A tyrosine, with a pair of aspartates on one side and a leucine on the other, marks the loop at the centre of this site. The target is a 4Fe-4S Wbl-type domain-containing protein from Intrasporangiaceae, and the binder is a nanobody. All structures here are predictions, and every effect on binding is computed from them, with nothing measured.

Target: MGIGIDEFLEKRVRDDERLGREALAKMPTEDSRLLEASDGRVSATGWRILRDAALKREMIFSHDDYLELPADGRPPVVECVTCRELYPCQSLRIAVAVYADHPTYNPAWRPFEPDTRAD

Starting nanobody: QVQLQESGGGLVQAGGSLRLSCAASGTDISSYQTGWYRQAPGKEREFVATIGRYGRTNYADSVKGRFTISRDNAKNTVYLQMNSLKPEDTAVYYCAVHLDSYSPDLYWGQGTQVTVSS

Modelled complex:
Amino acid sequence: MGIGIDEFLEKRVRDDERLGREALAKMPTEDSRLLEASDGRVSATGWRILRDAALKREMIFSHDDYLELPADGRPPVVECVTCRELYPCQSLRIAVAVYADHPTYNPAWRPFEPDTRAD
Amino acid sequence: QVQLQESGGGLVQAGGSLRLSCAASGTDISSYQTGWYRQAPGKEREFVATIGRYGRTNYADSVKGRFTISRDNAKNTVYLQMNSLKPEDTAVYYCAVHLDSYSPDLYWGQGTQVTVSS
């Protein structure tokens, strides 16, 4: 049974948020705060997971679907509201691809090849 | 079952204003794109404005700067504020919701007549 790309990503993000919080709960509280405040380059594993999850939530929010109804009678298409590419857009596909080894990942969501055309 | 009820249409002189309402039941409208569309006599139904589930709005060029779409999530209602109305805005105005990101299908209301006299 297929689910939408945004629903899949939110479920994976929810899983990651749980794992990140569990990892932080195993660290001494003072140490986890110090790592977070140090220089921003080195974070405890739990904090890195939570920050990546936050980025992915922003991708879901920003790259929402949008239905275009052309005035000229062309067939309507569903686009990304920000990119105006066919939904799901390349940016959302890239964010989701970090979970491509998950059993419910749909290969049709694979990111497009980078544009390497000479023209 | 999704139901959309438009209201607020009527007769108004050119330069006037109207506010249309689209009250939804059977779905949480804040979870989906909702839009306003219009159909003038003898013409195809055309896009007017949309508001996405995260609040992003889009407008047809012919109404930019004059119309504003908004949503009240607590009332499960979408609005279209129409200012500086022109006779060319005369049409039946329909509210529609886009429930499935992978289908271009819209669920339509019954429509409300807007007539702008010169």

Residues are numbered sequentially along each chain, not by an antibody scheme. Every swap is in the binder, and each design is built on the current lead, which at first is the starting nanobody.

When introduced into the starting nanobody, R53G and Y102F are predicted to impair binding severely. In CDR2, Arg53 forms salt bridges with the target's Asp6, Asp64 and Asp65, while Tyr102 in CDR3 hydrogen bonds to the backbone of target Ile5. The variant cannot be placed reliably. Losing the charge that faces this acidic cluster is a likely cause, though the tyrosine hydroxyl goes too.

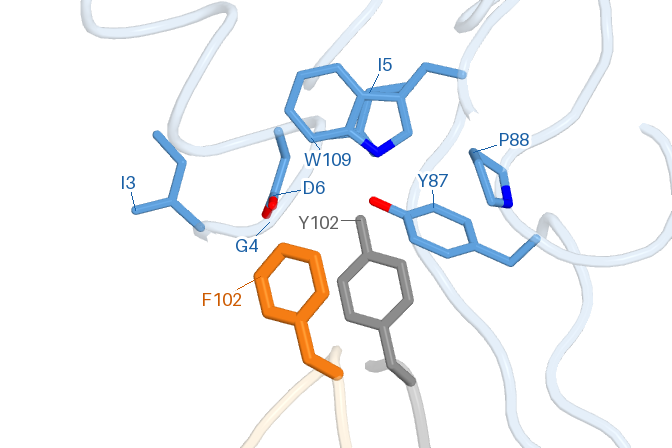
Y102F overlaid on the starting pose near target Ile5, Tyr87 and Pro88, with the old side chain gray, the new one orange and target residues blue. Throughout, dashed lines are the polar contacts of just the one model drawn; a bond that most other predictions lack is treated as absent in the text.

The binder with G52L and Y54F, both in CDR2, is expected to bind more avidly than the starting nanobody. Gly52 makes no lasting contact, whereas leucine reaches the target's Tyr66 and Val81. Phe54 keeps the tyrosine's contacts with target Phe61 and Asp64 and adds Ile60. The pair probably buries more hydrophobic surface, and this design becomes the current lead.

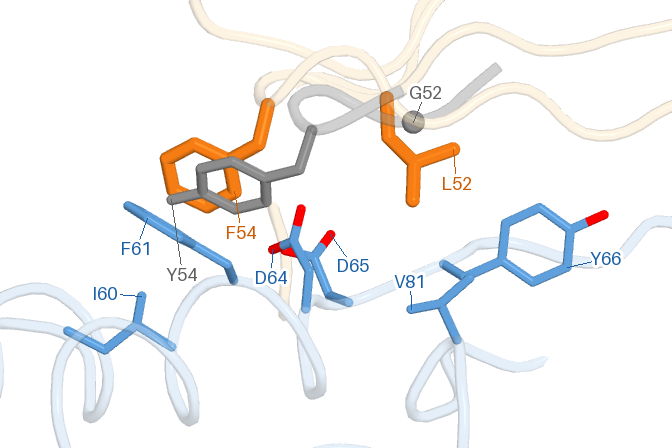
Y54F and G52L with target Ile60, Phe61, Tyr66 and Val81.

For R56S with S101T, the model indicates impaired binding. Arg56 in CDR2 lies against the target's Val81 and hydrogen bonds to Thr82, and the short serine does neither. In CDR3, Thr101 touches target Asp65 and Tyr87 but loses the serine's hydrogen bond to Asp65. The binder's His98 takes up a bond to that aspartate, apparently without making up the loss.

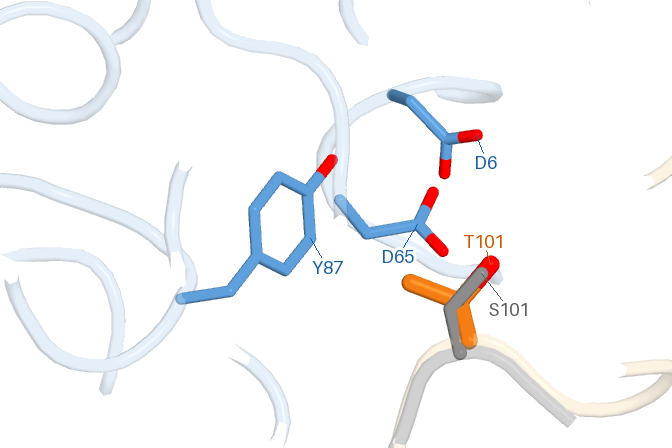
S101T with target Asp6, Asp65 and Tyr87.

R53K, R56M and Y102F, when placed in the current lead, shift predicted binding unfavorably. Lys53 keeps the arginine's salt bridges. Met56 still touches the target's Val81 but gives up the hydrogen bond to Thr82, and Phe102 stays against target Gly4 and Tyr87 without bonding to the Ile5 backbone. These missing polar links may be the cost.

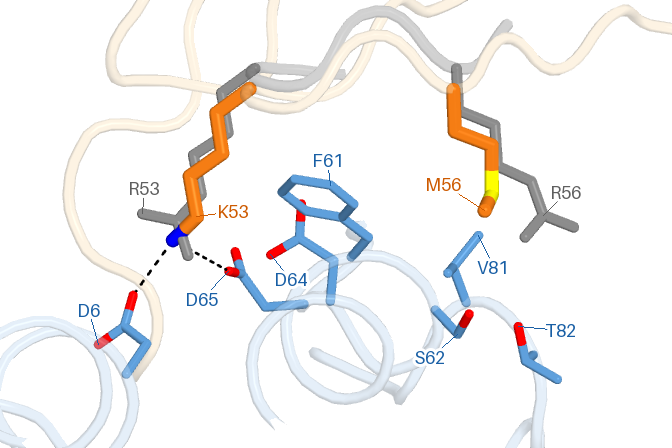
R53K and R56M with target Asp6, Asp64, Asp65, Val81 and Thr82.

If Q33M and T50Y are tested, the design is predicted to come out far behind the current lead. Gln33 in CDR1 hydrogen bonds to the backbone of the target's Leu67, which a methionine side chain cannot do in the same way. Thr50 in CDR2 only grazes target Tyr66, and a large ring may crowd that spot. No dependable complex emerges to check either idea.

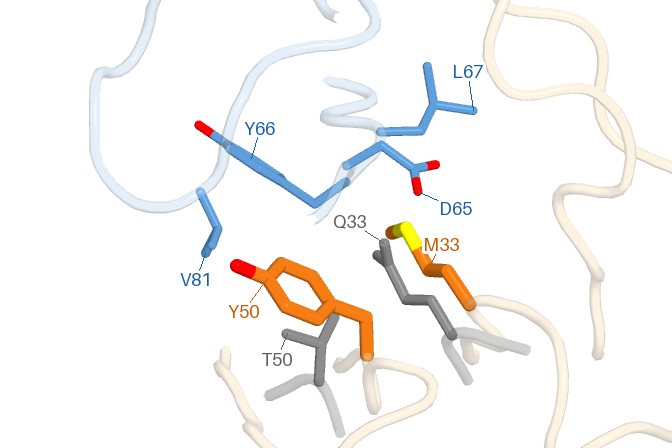
Q33M and T50Y with target Asp65, Tyr66, Leu67 and Val81.

Introducing Q33E and L106V sharply impairs modelled binding. In the current lead, Gln33 and the CDR3 residue Leu106 both touch the target's Leu67. Glutamate keeps the shape of glutamine but loses its hydrogen bond donor and brings negative charge to an acidic loop, while valine has less reach than leucine. Either could explain why the binder's position becomes uncertain.

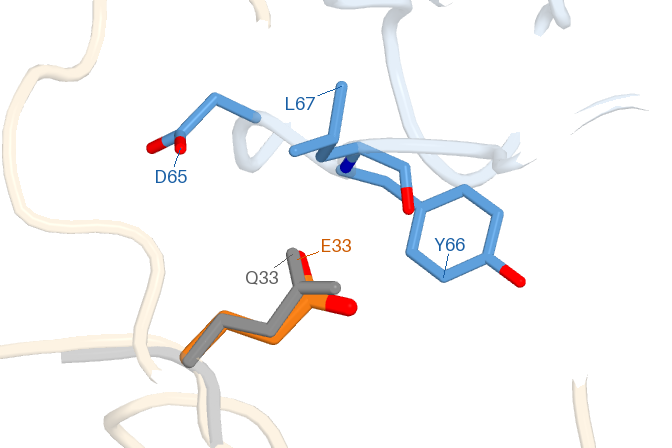
Q33E overlaid on the lead's pose, with target Asp65, Tyr66 and Leu67.

The binder with L52M and L106K is expected to bind far less avidly than the current lead, and it has no trustworthy placement. Methionine is a fairly mild replacement for the leucine beside the target's Tyr66 and Val81. Lysine puts a charge where Leu106 meets the nonpolar target Leu67, which looks the harsher change, although the two are not separated.

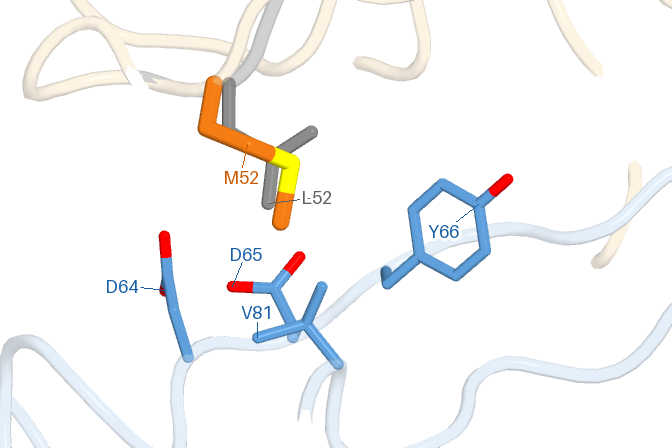
L52M overlaid on the lead's pose, with target Tyr66 and Val81.

Model output for L52Y, R53M and F54W points to greatly impaired binding. These swaps enlarge the CDR2 side chains facing the target's Tyr66 and Phe61 and remove the charge that pairs with its aspartates. The model settles on no convincing arrangement, so crowding and lost salt bridges both remain plausible causes.

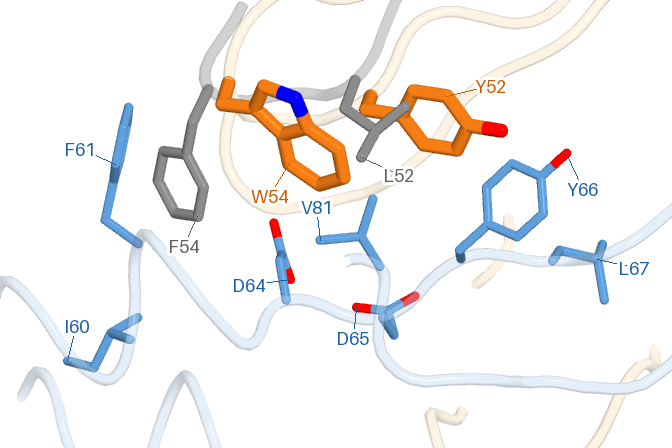
F54W and L52Y with target Ile60, Phe61, Tyr66 and Val81.

L52G, F54Y and S101L, placed in the current lead, move predicted binding in the unfavorable direction. Gly52 gives up the target's Tyr66 and Val81, and Tyr54 trades target Phe61 and Asp64 for a hydrogen bond to Asp6. Leu101 touches target Asp65 and Tyr87 but cannot hydrogen bond through its side chain. The binder's Gln33 also loses its backbone bond, and new contacts elsewhere do not seem to compensate.

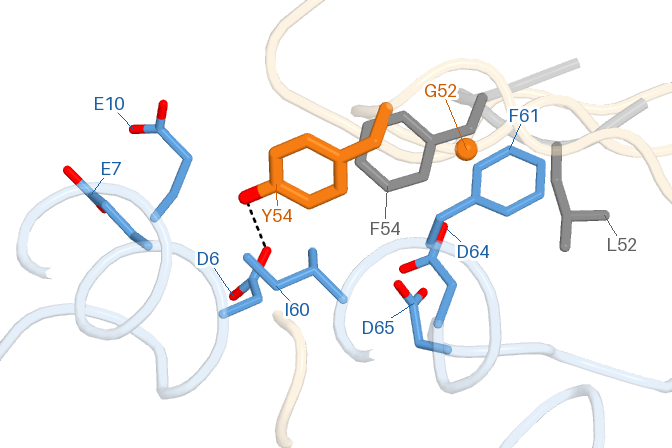
F54Y and L52G with target Asp6, Ile60, Phe61 and Asp64.

Tested together, the CDR3 swaps S101R, D105E and L106F come out far ahead of the current lead in the prediction. Where serine has a hydrogen bond to the target's Asp65, Arg101 forms salt bridges with both Asp6 and Asp65, and binder Arg53 lets go of the latter. Phe106 extends the leucine's contact from target Leu67 to Leu69, while position 105 only brushes Leu67 before and after.

The rest of the binder engages further too: framework Tyr37 bonds to the backbone of target Leu69, framework Phe47 meets Glu68, and CDR2 Asn58 bonds to Tyr66. Better charge pairing and fuller cover of the leucines probably both contribute. All three swaps are carried forward as the current lead.

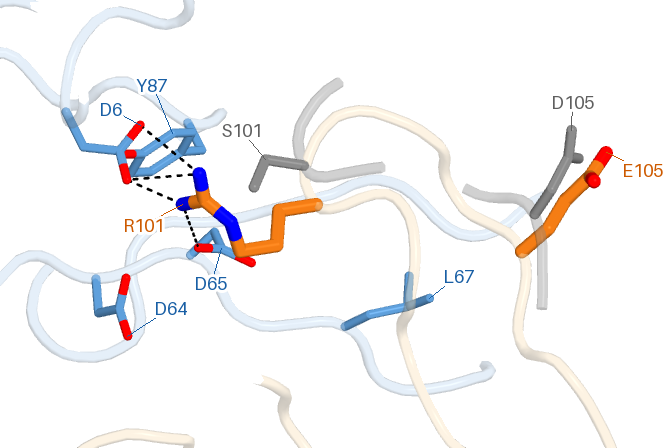
S101R and D105E with target Asp6, Asp65 and Leu67.

When introduced into this binder, R56Y, H98F and F106A are predicted to impair binding badly. Tyr56 leaves the target's Val81 and Thr82 for Phe61 and Ser62. In CDR3, Phe98 keeps target Leu67 but exchanges Val78 for Leu69, and Ala106 makes no steady contact. The backbone bonds from binder Tyr37 and Tyr102 also vanish, suggesting that the new rings cannot replace the original fit.

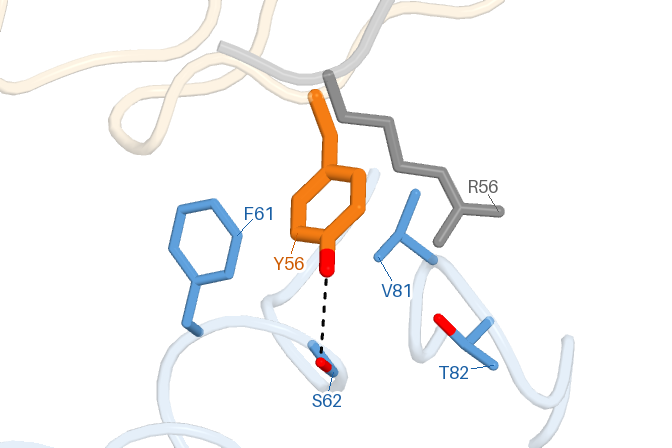
R56Y with target Phe61, Ser62, Val81 and Thr82.

The binder with Y102V and F106W is expected to bind much less avidly than the current lead. Valine lacks the ring that rests on the target's Gly4 and Tyr87 and the hydroxyl available for bonding near Ile5. Tryptophan may be too large for the phenylalanine's place on target Leu67 and Leu69. The complex is too uncertain to divide the blame.

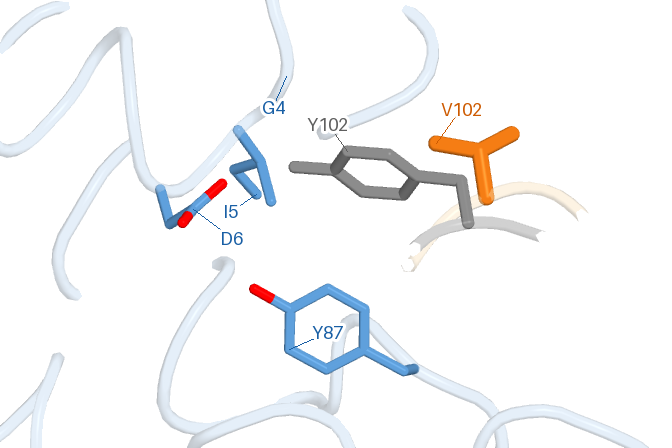
Y102V overlaid on the lead's pose, with target Gly4, Ile5 and Tyr87.

For F54Y, R101K and E105D, the model gives essentially unaltered binding. Lys101 preserves the salt bridges to the target's Asp6 and Asp65, which suggests that charge matters more here than the choice of basic residue. Tyr54 keeps target Phe61 and Asp64 while dropping Ile60, and position 105 stays marginal. The current lead is retained.

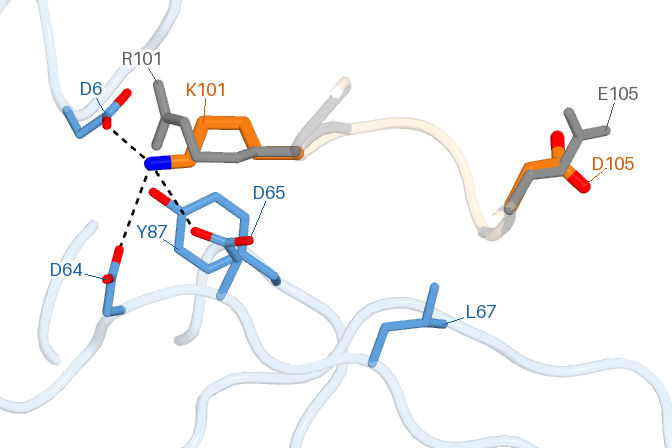
R101K and E105D with target Asp6, Asp65 and Leu67.

L52G and F106L, when placed in the current lead, shift predicted binding unfavorably. Gly52 loses the target's Tyr66 and Val81, and Leu106 reaches Leu67 but not Leu69. The binder's Tyr37 and Phe47 lose their links to target Leu69's backbone and Glu68, and Arg56 its bond to Thr82. Arg101 is still present, so it evidently does not account for the lead's whole advantage.

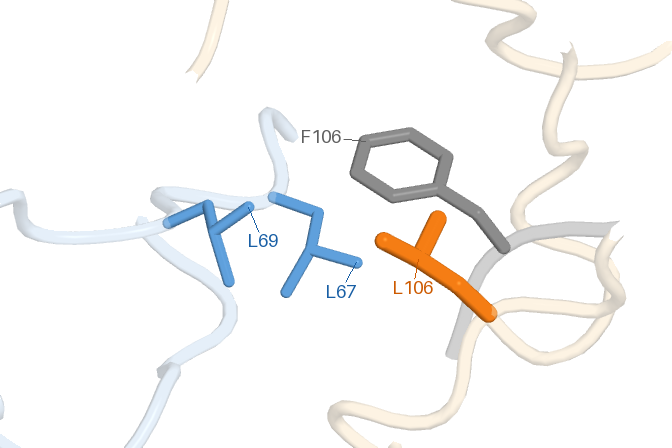
F106L with target Leu67 and Leu69.

If I29L, F54Y and F106L are tested, the design is predicted to fall behind the current lead. Position 29 in CDR1 has no lasting contact either way, and Tyr54 keeps all the phenylalanine's partners. The clearest loss is at 106, where leucine again misses the target's Leu69, making that swap the likeliest cause.

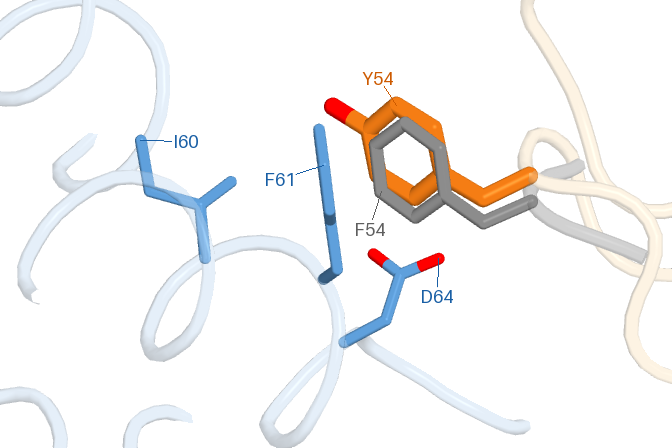
F54Y with target Ile60, Phe61 and Asp64.

Introducing R56S and F106D severely impairs modelled binding and leaves no credible docking position. Serine is probably too short to replace the arginine at the target's Val81 and Thr82. Aspartate substitutes a small charged group for the ring covering target Leu67 and Leu69, a poor chemical match that may add to the damage.

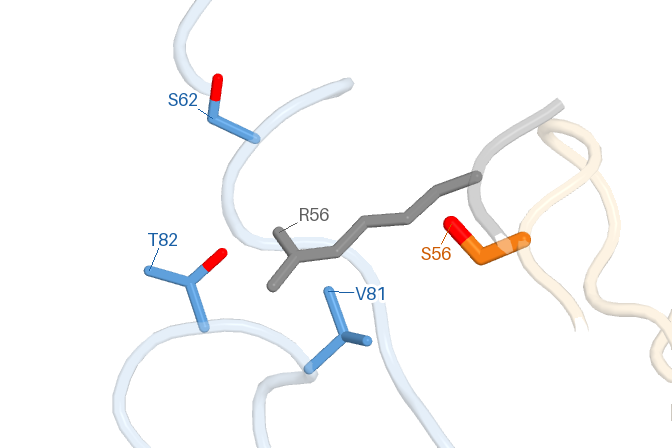
R56S with target Ser62, Val81 and Thr82.

The binder with T50S, R101L and F106L is expected to bind less avidly than the current lead. Ser50 gains a hydrogen bond to the target's Tyr66 as binder Asn58 loses one, and Leu106 reaches both target leucines this time. Leu101 touches target Asp65 and Tyr87 but forms no salt bridges. That lost charge is a plausible cause, even though binder Arg53 regains Asp65.

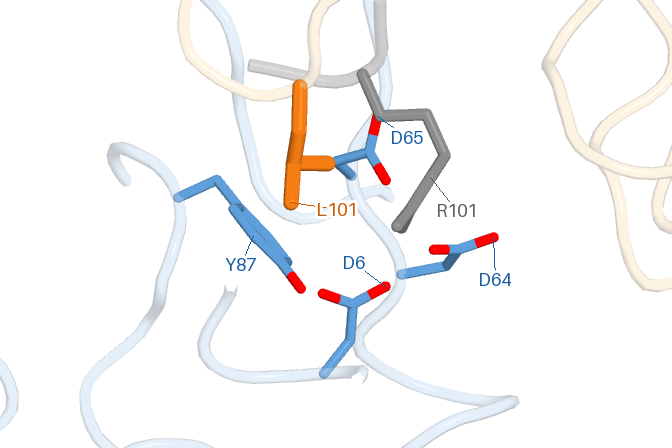
R101L with target Asp6, Asp64, Asp65 and Tyr87.

The best design overall carries G52L, Y54F, S101R, D105E and L106F. It is predicted to bind far better than the starting nanobody, with a confidently modelled interface.

Final nanobody: QVQLQESGGGLVQAGGSLRLSCAASGTDISSYQTGWYRQAPGKEREFVATILRFGRTNYADSVKGRFTISRDNAKNTVYLQMNSLKPEDTAVYYCAVHLDRYSPEFYWGQGTQVTVSS

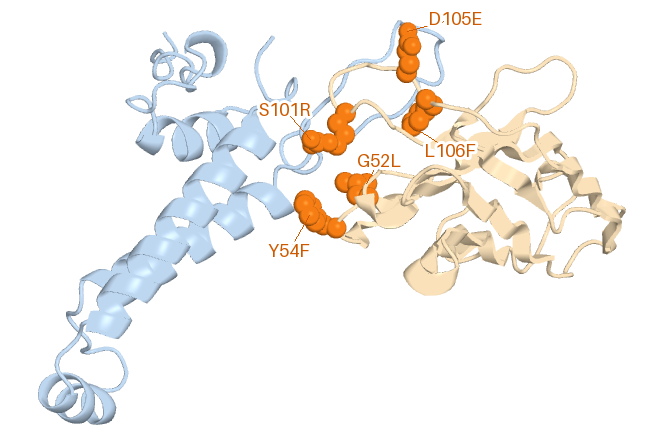
The whole final complex, with the target pale blue, the binder pale orange and side chains that differ from the start as orange spheres.

Because the swaps come in groups, the lessons for single positions are inferences. The predictions favor positive charge at binder positions 53 and 101, facing the target's Asp6, Asp64 and Asp65. Arginine fills both, and lysine looks workable at 101. They also favor hydrophobic side chains of suitable size: leucine at 52 against target Tyr66 and Val81, phenylalanine or perhaps tyrosine at 54 against Phe61, and phenylalanine at 106 across Leu67 and Leu69.

The favored designs keep Gln33 and Tyr102 for bonds to the target's backbone, Arg56 for its Val81 and Thr82, and His98 for its Leu67 and Val78, with framework Tyr37, Phe47 and Trp108 supporting the contact along Glu68 and Leu69. Position 105 appears to accept either acidic residue. The predictions argue against removing the charge at 53 or 101, giving up those hydrogen bonds, shrinking 52 or 106, putting a charge at 106, or adding bulkier rings at 50, 52, 54 or 106.